A methionine in one of the target's loops is the landmark of this binding site, offering a flexible, nonpolar side chain among acidic neighbors. The target is the ferredoxin subunit of nitrite reductase and ring-hydroxylating dioxygenase from Gammaproteobacteria, and its partner is a 90-residue minibinder.

Target sequence: MTESITAGQVDDLQPGKIHKIEHGKQVIALVNIDGEFYAVDGVCGHAGGPLCRGEVIDDEMVITCPWHGWEYDLRSGECLMDPSLSQKTYPVSVEDGTVRIAVE

Starting binder sequence: SEEDERRLRELARGQTVEVGGRIVDLEDYAERIIRGSRRAVEEFRQIVVDLLERLEHPDRYGLDDAEIRRTRRDRDIALRFFRFVYRRFR

Here is the predicted structure of the unmutated complex.
Amino acid sequence: MTESITAGQVDDLQPGKIHKIEHGKQVIALVNIDGEFYAVDGVCGHAGGPLCRGEVIDDEMVITCPWHGWEYDLRSGECLMDPSLSQKTYPVSVEDGTVRIAVE
Amino acid sequence: SEEDERRLRELARGQTVEVGGRIVDLEDYAERIIRGSRRAVEEFRQIVVDLLERLEHPDRYGLDDAEIRRTRRDRDIALRFFRFVYRRFR
Repeated sequence: MTESITAGQVDDLQPGKIHKIEHGKQVIALVNIDGEFYAVDGVCGHAGGPLCRGEVIDDEMVITCPWHGWEYDLRSGECLMDPSLSQKTYPVSVEDGTVRIAVE
Repeated sequence: SEEDERRLRELARGQTVEVGGRIVDLEDYAERIIRGSRRAVEEFRQIVVDLLERLEHPDRYGLDDAEIRRTRRDRDIALRFFRFVYRRFR
């Protein structure tokens, strides 16, 4: 699984918000925390909520779904509320100021 | 670490949350977790889930407006505590 897509430039993908990246039917939540990028499936595994419209708690490395408040670790995708549930994570790389996501 | 233990105690100091009429003492959970109780971690995870469930379905649990506001406050307290536990003590 080696397909990757361009998410944007580092300078345009600022901290403080969740960047919604669409690739076909995939929706990916991309987050910049202090220059480090994390990407998780943008469809919440609990009830299908829009994780891209949620919140990020930078210090805790957590993304929160706006529907029911379920929280996921940005590094592992693991749900804090249910260990059997996790969001798919996507490797992110930065090449010459360009942010790329490995989508396969 | 001693700093993680100090921080957890600070988060728990004087804090209680209420779930279904049961008062949960965060200081008790902090001490159990510091001693390495994995059961305490799992029990507190369930407390967080129960608070979220009640807010998802307030009519099912007969919550009035004041109870909803209190449950939201308790949810926030419990989540702040549990996020730290998840990161430093799992």

The methionine is target M81, and the binder's third helix meets it with R45, V48, V49 and L52, while E56, farther along, lies against target H68. The fourth helix sets F82 and Y86 on target L80 and pairs R83 with target E71. Just beyond that helix, binder R90 forms a salt bridge with target E78.

All structures and binding effects here are computed, not measured, and may be mistaken. Each variant makes one substitution in the parent, meaning the best design up to that point.

## Variant 1: R87K

R87K, in the binder's fourth helix, leaves predicted binding about the same. The arginine rests against target E60, close to the like charge of target R75. Lysine keeps both relationships and adds a hydrogen bond to the E60 backbone and a salt bridge with target D73. Polar interactions must compete with water, which may be why these additions bring no net benefit. The starting design remains the parent.

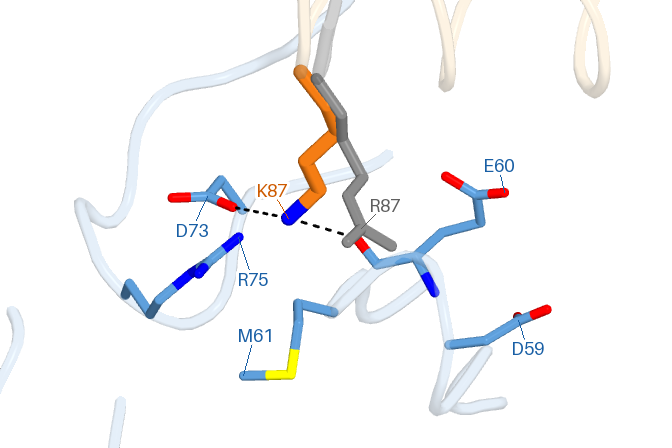
R87K, with the old side chain in gray, the new one in orange, and target residues including E60, D73 and R75 in blue. The close-ups each come from a single predicted structure, whose polar contacts are dashed; some don't hold up in repeat predictions, and the text doesn't count them.

## Variant 2: L79I

With L79I, also in the fourth helix, predicted binding is weaker. Leucine only grazes target E71 and M81, whereas isoleucine settles against M81. Elsewhere, binder R45 shifts its hydrogen bond from the backbone of target L80 to that of M81, binder L52 gains contact with target W70, and binder E56 hydrogen-bonds to target H46. These contacts do not explain the decline, and the substitution is dropped.

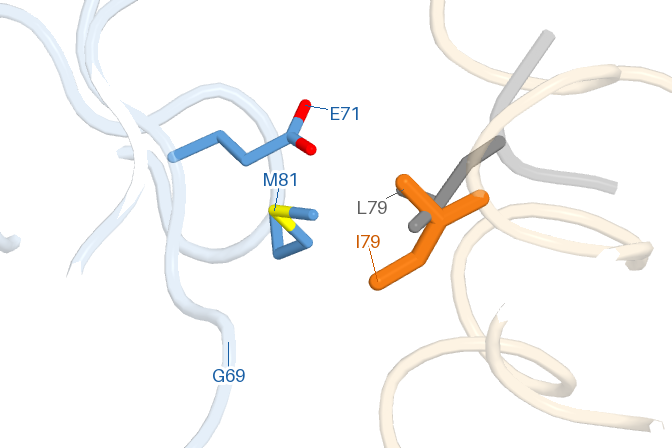
L79I beside target G69, E71 and M81.

## Variant 3: R45Y

Placing R45Y in the third helix is expected to reduce affinity greatly. Arginine lies along target M81 and P83 and donates a hydrogen bond to the backbone of target L80. With tyrosine, the binder has no reliable placement, so no new contacts can be described. A rigid ring probably cannot reproduce arginine's combination of a pliable stem and a hydrogen-bonding tip.

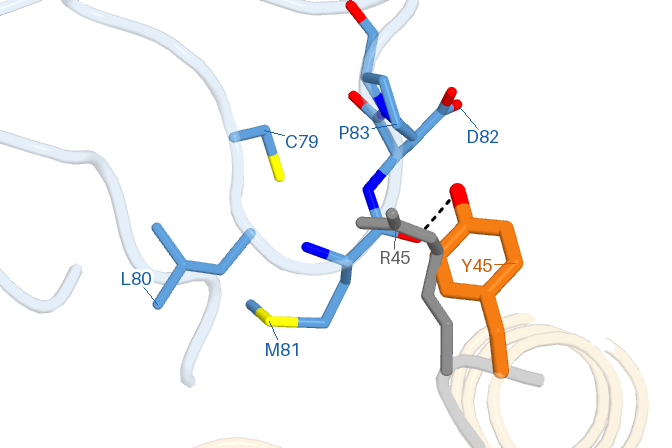
R45Y and the target loop from C79 to P83.

## Variant 4: V49F

V49F makes little difference to predicted affinity. Valine, a turn beyond binder R45, touches target M81, while the larger phenylalanine reaches target W70 and D82 instead. The R45 hydrogen bond moves from the backbone of target L80 to that of M81, and binder E56 gains one to target H46. The position seems to have room for a ring, but the exchange comes out even, so the parent keeps valine.

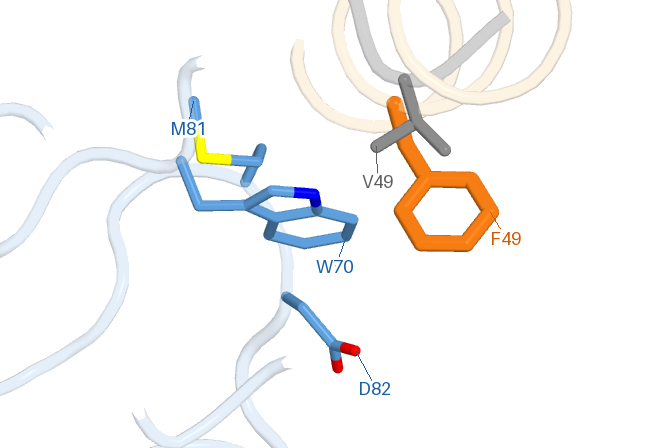
V49F among target W70, M81 and D82.

## Variant 5: E56G

With E56G in the third helix, predicted binding is stronger. Glutamate leans on target H68, whereas glycine makes no lasting contact with the target. That suggests the glutamate costs more than it contributes, perhaps because its charge is partly withdrawn from water or brought near an acidic surface. A side chain can touch the target without helping. E56G is carried forward.

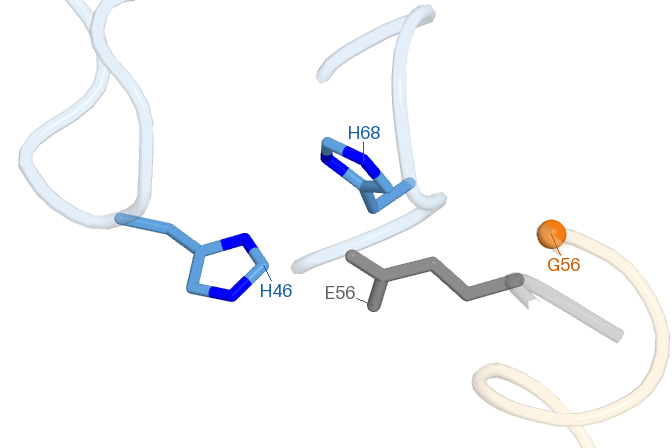
E56G near target H46 and H68.

## Variant 6: L52S

L52S, made in the new parent, gives much weaker predicted binding. From the third helix, leucine fits against target G69 and M81; with serine, the binder's position becomes uncertain. Glycine has no side chain, so a partner can approach its backbone closely, and methionine offers a nonpolar surface alongside. Serine is probably too short and too polar for this spot.

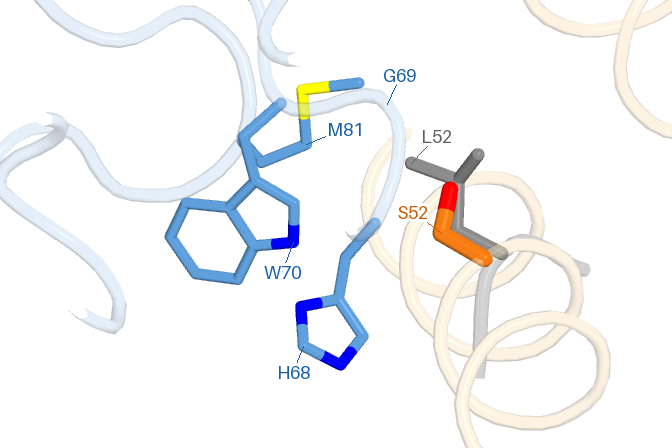
L52S with target H68, G69, W70 and M81.

## Variant 7: L52T

L52T is expected to reduce affinity sharply. No dependable arrangement of the complex emerges once leucine's contacts with target G69 and M81 are given up. Threonine has a methyl group that serine lacks, but it still carries a hydroxyl and apparently falls short of the reach needed. Leucine stays in the parent.

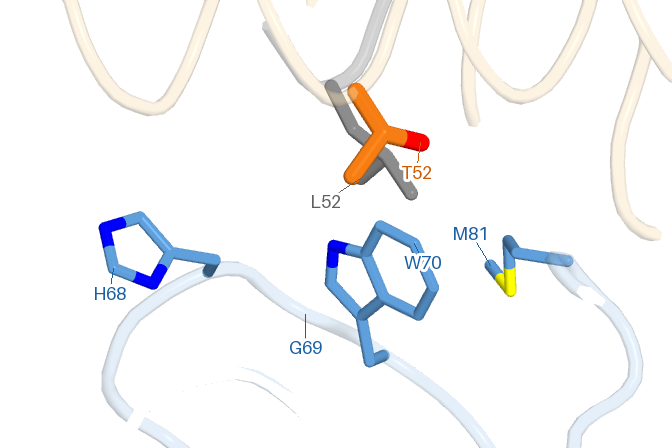
L52T facing target M81 and the stretch from H68 to W70.

## Variant 8: R83K

After R83K in the fourth helix, predicted binding is far weaker. Arginine lies against target I57 and E60 and forms a salt bridge with target E71, while the lysine variant cannot be placed with confidence. Since lysine keeps the positive charge, charge alone appears insufficient. Arginine's longer reach and flat guanidinium group, well shaped to meet a carboxylate, may be what matters.

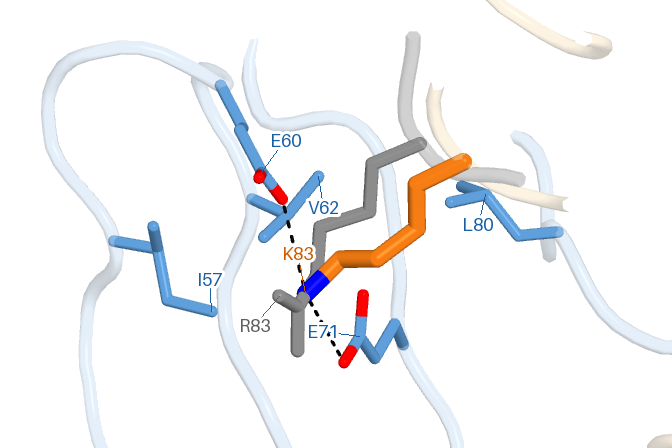
R83K with target I57, E60, E71 and L80.

## Variant 9: R45Y

R45Y, now in the parent carrying E56G, is expected to reduce affinity by a wide margin. The arginine still bonds to the backbone of target L80 and covers target M81 and P83, and tyrosine again leaves the binding arrangement unresolved. The gain at binder position 56 evidently does not compensate, and R45 is retained.

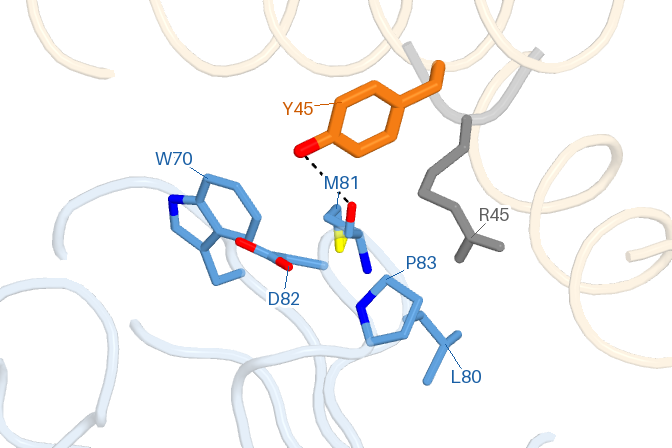
R45Y alongside target W70, L80, M81 and P83.

## Variant 10: Y86R

Y86R, in the fourth helix, makes predicted binding much weaker. Tyrosine rests on target D73 and L80 and hydrogen-bonds to target E78. Arginine still touches L80 and forms a salt bridge with D73, but lacks the E78 bond. Binder R45 also loses its bond to the L80 backbone, and binder R83 leaves target I57. Matching a nearby charge seems a poor trade for the aromatic ring.

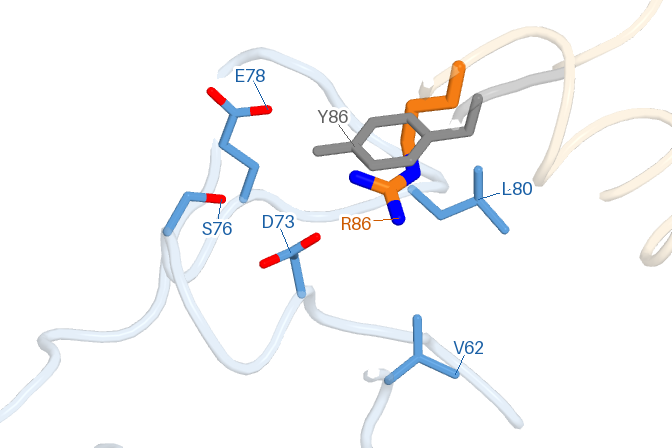
Y86R next to target D73, E78 and L80.

## Variant 11: Y86W

Y86W is expected to enhance affinity. Tryptophan gives up tyrosine's hydrogen bond to target E78 and instead lies across target D73, E78 and L80. Its broader ring plausibly covers this patch better, since even acidic side chains have carbon stems to rest against. Binder R87 also draws away from target E60 and R75, possibly easing repulsion with the latter. The parent becomes E56G+Y86W.

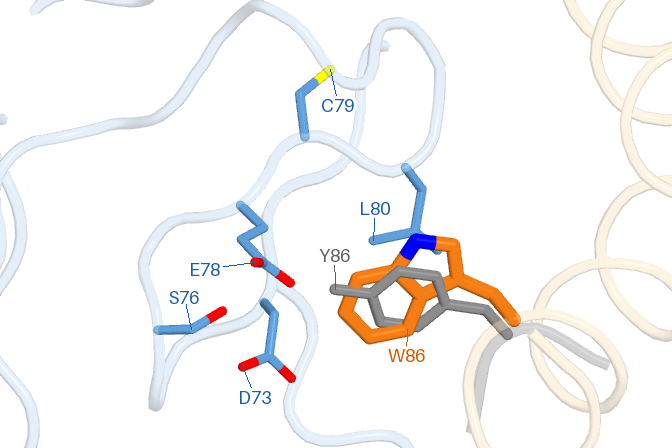
Y86W with target D73, S76, E78 and L80.

## Variant 12: L52V

With L52V, predicted binding is far weaker. Where leucine fits against target G69 and M81, valine merely brushes target H68, W70 and M81. Binder L79 picks up contact with M81, without making up the loss. Valine is nonpolar, so polarity alone cannot account for the results at position 52. Serine, threonine and valine are all shorter than leucine, which points to reach as the shared problem.

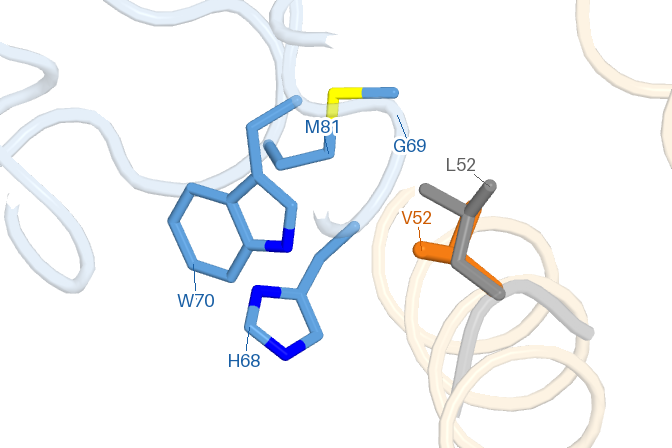
L52V beside target H68, G69, W70 and M81.

## Variant 13: G56A

Adding a methyl group through G56A makes predicted binding stronger. Glycine has no persistent partner, whereas alanine restores contact with target H68 without the original glutamate's charge or bulk. Alanine also favors helices much more than glycine does, so a steadier third helix may contribute. Relative to the start, the parent is now E56A+Y86W.

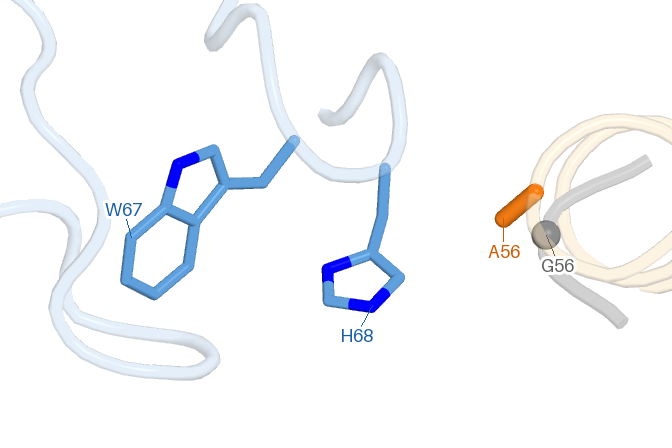
G56A near target W67 and H68.

## Variant 14: W86I

W86I is expected to reduce affinity severely. Tryptophan spans target D73, E78 and L80, but isoleucine holds no consistent contact, and binder F82 loses its contact with L80 as well. Being hydrophobic is apparently not enough here: a short, branched side chain cannot supply the reach or flat face of a ring.

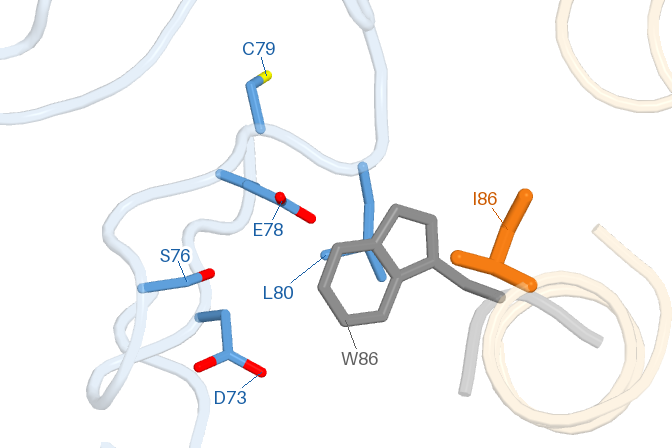
W86I alongside target D73, E78 and L80.

## Variant 15: R83L

R83L leaves predicted binding much weaker. In this parent, arginine touches target E60 and pairs with target E71. Leucine keeps the E60 contact and reaches target L80, but the salt bridge disappears and binder F82 comes away from L80. The new nonpolar contact does not seem to replace what arginine provides.

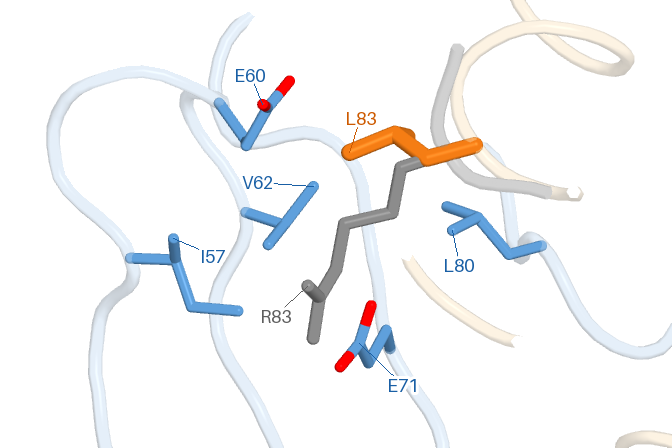
R83L among target E60, V62, E71 and L80.

## Variant 16: R83I

For R83I, predicted binding is far weaker than the parent's. Isoleucine preserves the contact with target E60 but cannot form a salt bridge with target E71. Read together, the lysine, leucine and isoleucine variants suggest that this position needs both a positive charge and arginine's particular shape. R83 stays.

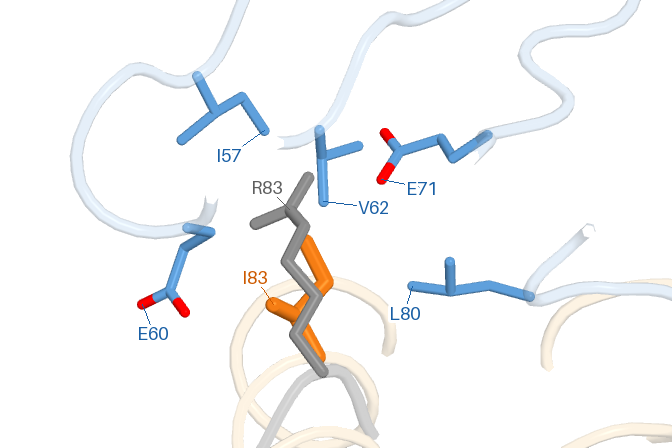
R83I with target I57, E60, V62 and E71.

## Variant 17: A56H

A56H is expected to reduce affinity. Histidine keeps alanine's contact with target H68 and adds hydrogen bonds to that residue and to the backbone of target W67, so the contacts alone do not explain the result. As with glutamate, fitting a larger polar group here and stripping away its water may cost more than it returns. Alanine is kept.

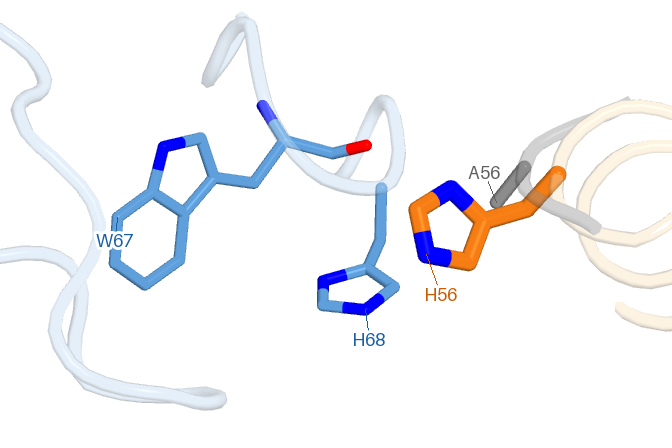
A56H next to target W67 and H68.

## Variant 18: R87H

Predicted binding is weaker with R87H. The parent's arginine only skims target E60 and R75, while histidine sits against E60 and hydrogen-bonds to its backbone. Lysine makes the same bond in the starting design without benefit. One tentative reading is that a positive charge helps near this acidic surface, and lysine preserves it while the mostly neutral histidine does not.

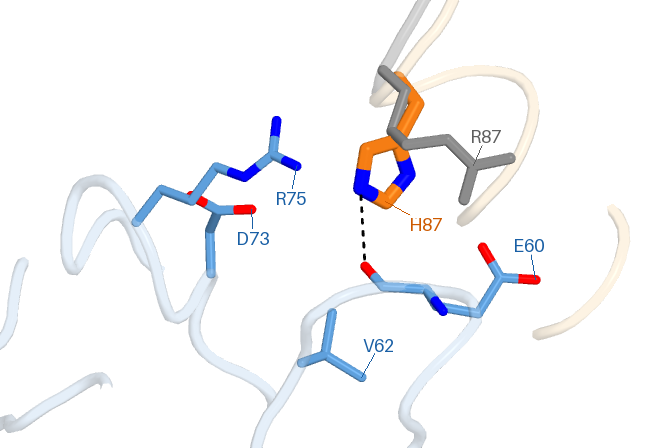
R87H beside target E60, D73 and R75.

## Variant 19: W86Q

W86Q is expected to reduce affinity greatly. Glutamine still reaches target L80 but loses tryptophan's contacts with target D73 and E78. It joins arginine and isoleucine as a nonaromatic replacement that fares badly, supporting the inference that this patch prefers a broad ring. The parent is unchanged.

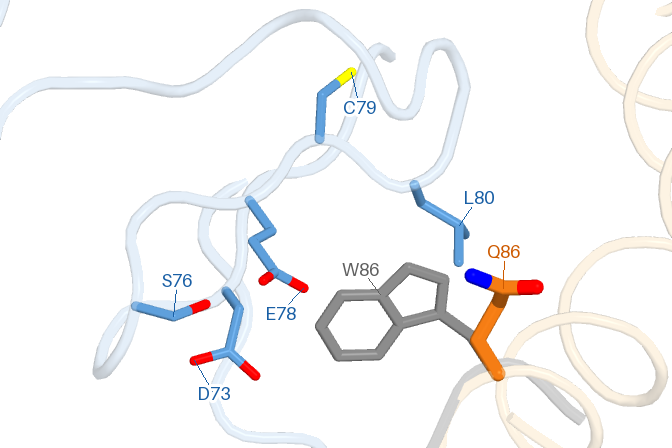
W86Q with target D73, S76, E78 and L80.

## The resulting design

The best design overall is E56A+Y86W, with alanine reached by way of glycine. Its predicted binding is much stronger than that of the start, and its interface is modelled with confidence.

Final binder sequence: SEEDERRLRELARGQTVEVGGRIVDLEDYAERIIRGSRRAVEEFRQIVVDLLERLAHPDRYGLDDAEIRRTRRDRDIALRFFRFVWRRFR

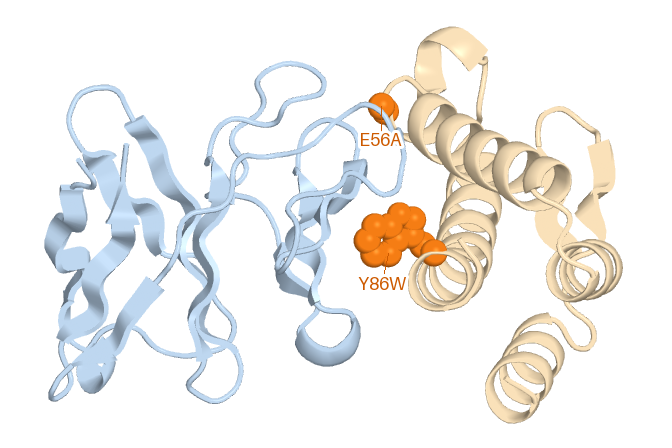
The whole final complex, with the target in pale blue, the binder in pale orange, and the substituted side chains A56 and W86 as orange spheres.

On the binder's third helix, the predictions favor side chains that fit closely around target M81. That means arginine at 45, which also bonds to the backbone of target L80, and leucine at 52, which reaches target G69. Position 49 accepts either valine or phenylalanine. At 56, facing target H68, small and nonpolar alanine is the best of the residues tried.

On the fourth helix, they favor arginine at 83 to pair with target E71, and an aromatic ring at 86, preferably tryptophan, over target D73, E78 and L80. Leucine is preferred to isoleucine at 79, and arginine or lysine suits 87. Binder F82 and R90 meet target L80 and E78 respectively, though no variant tests their importance.

The predictions argue most strongly against tyrosine at 45, a shorter side chain at 52, removing the ring at 86, or replacing arginine at 83, even with lysine. They also discourage larger polar residues at 56 and histidine at 87, where added hydrogen bonds bring no expected gain in affinity.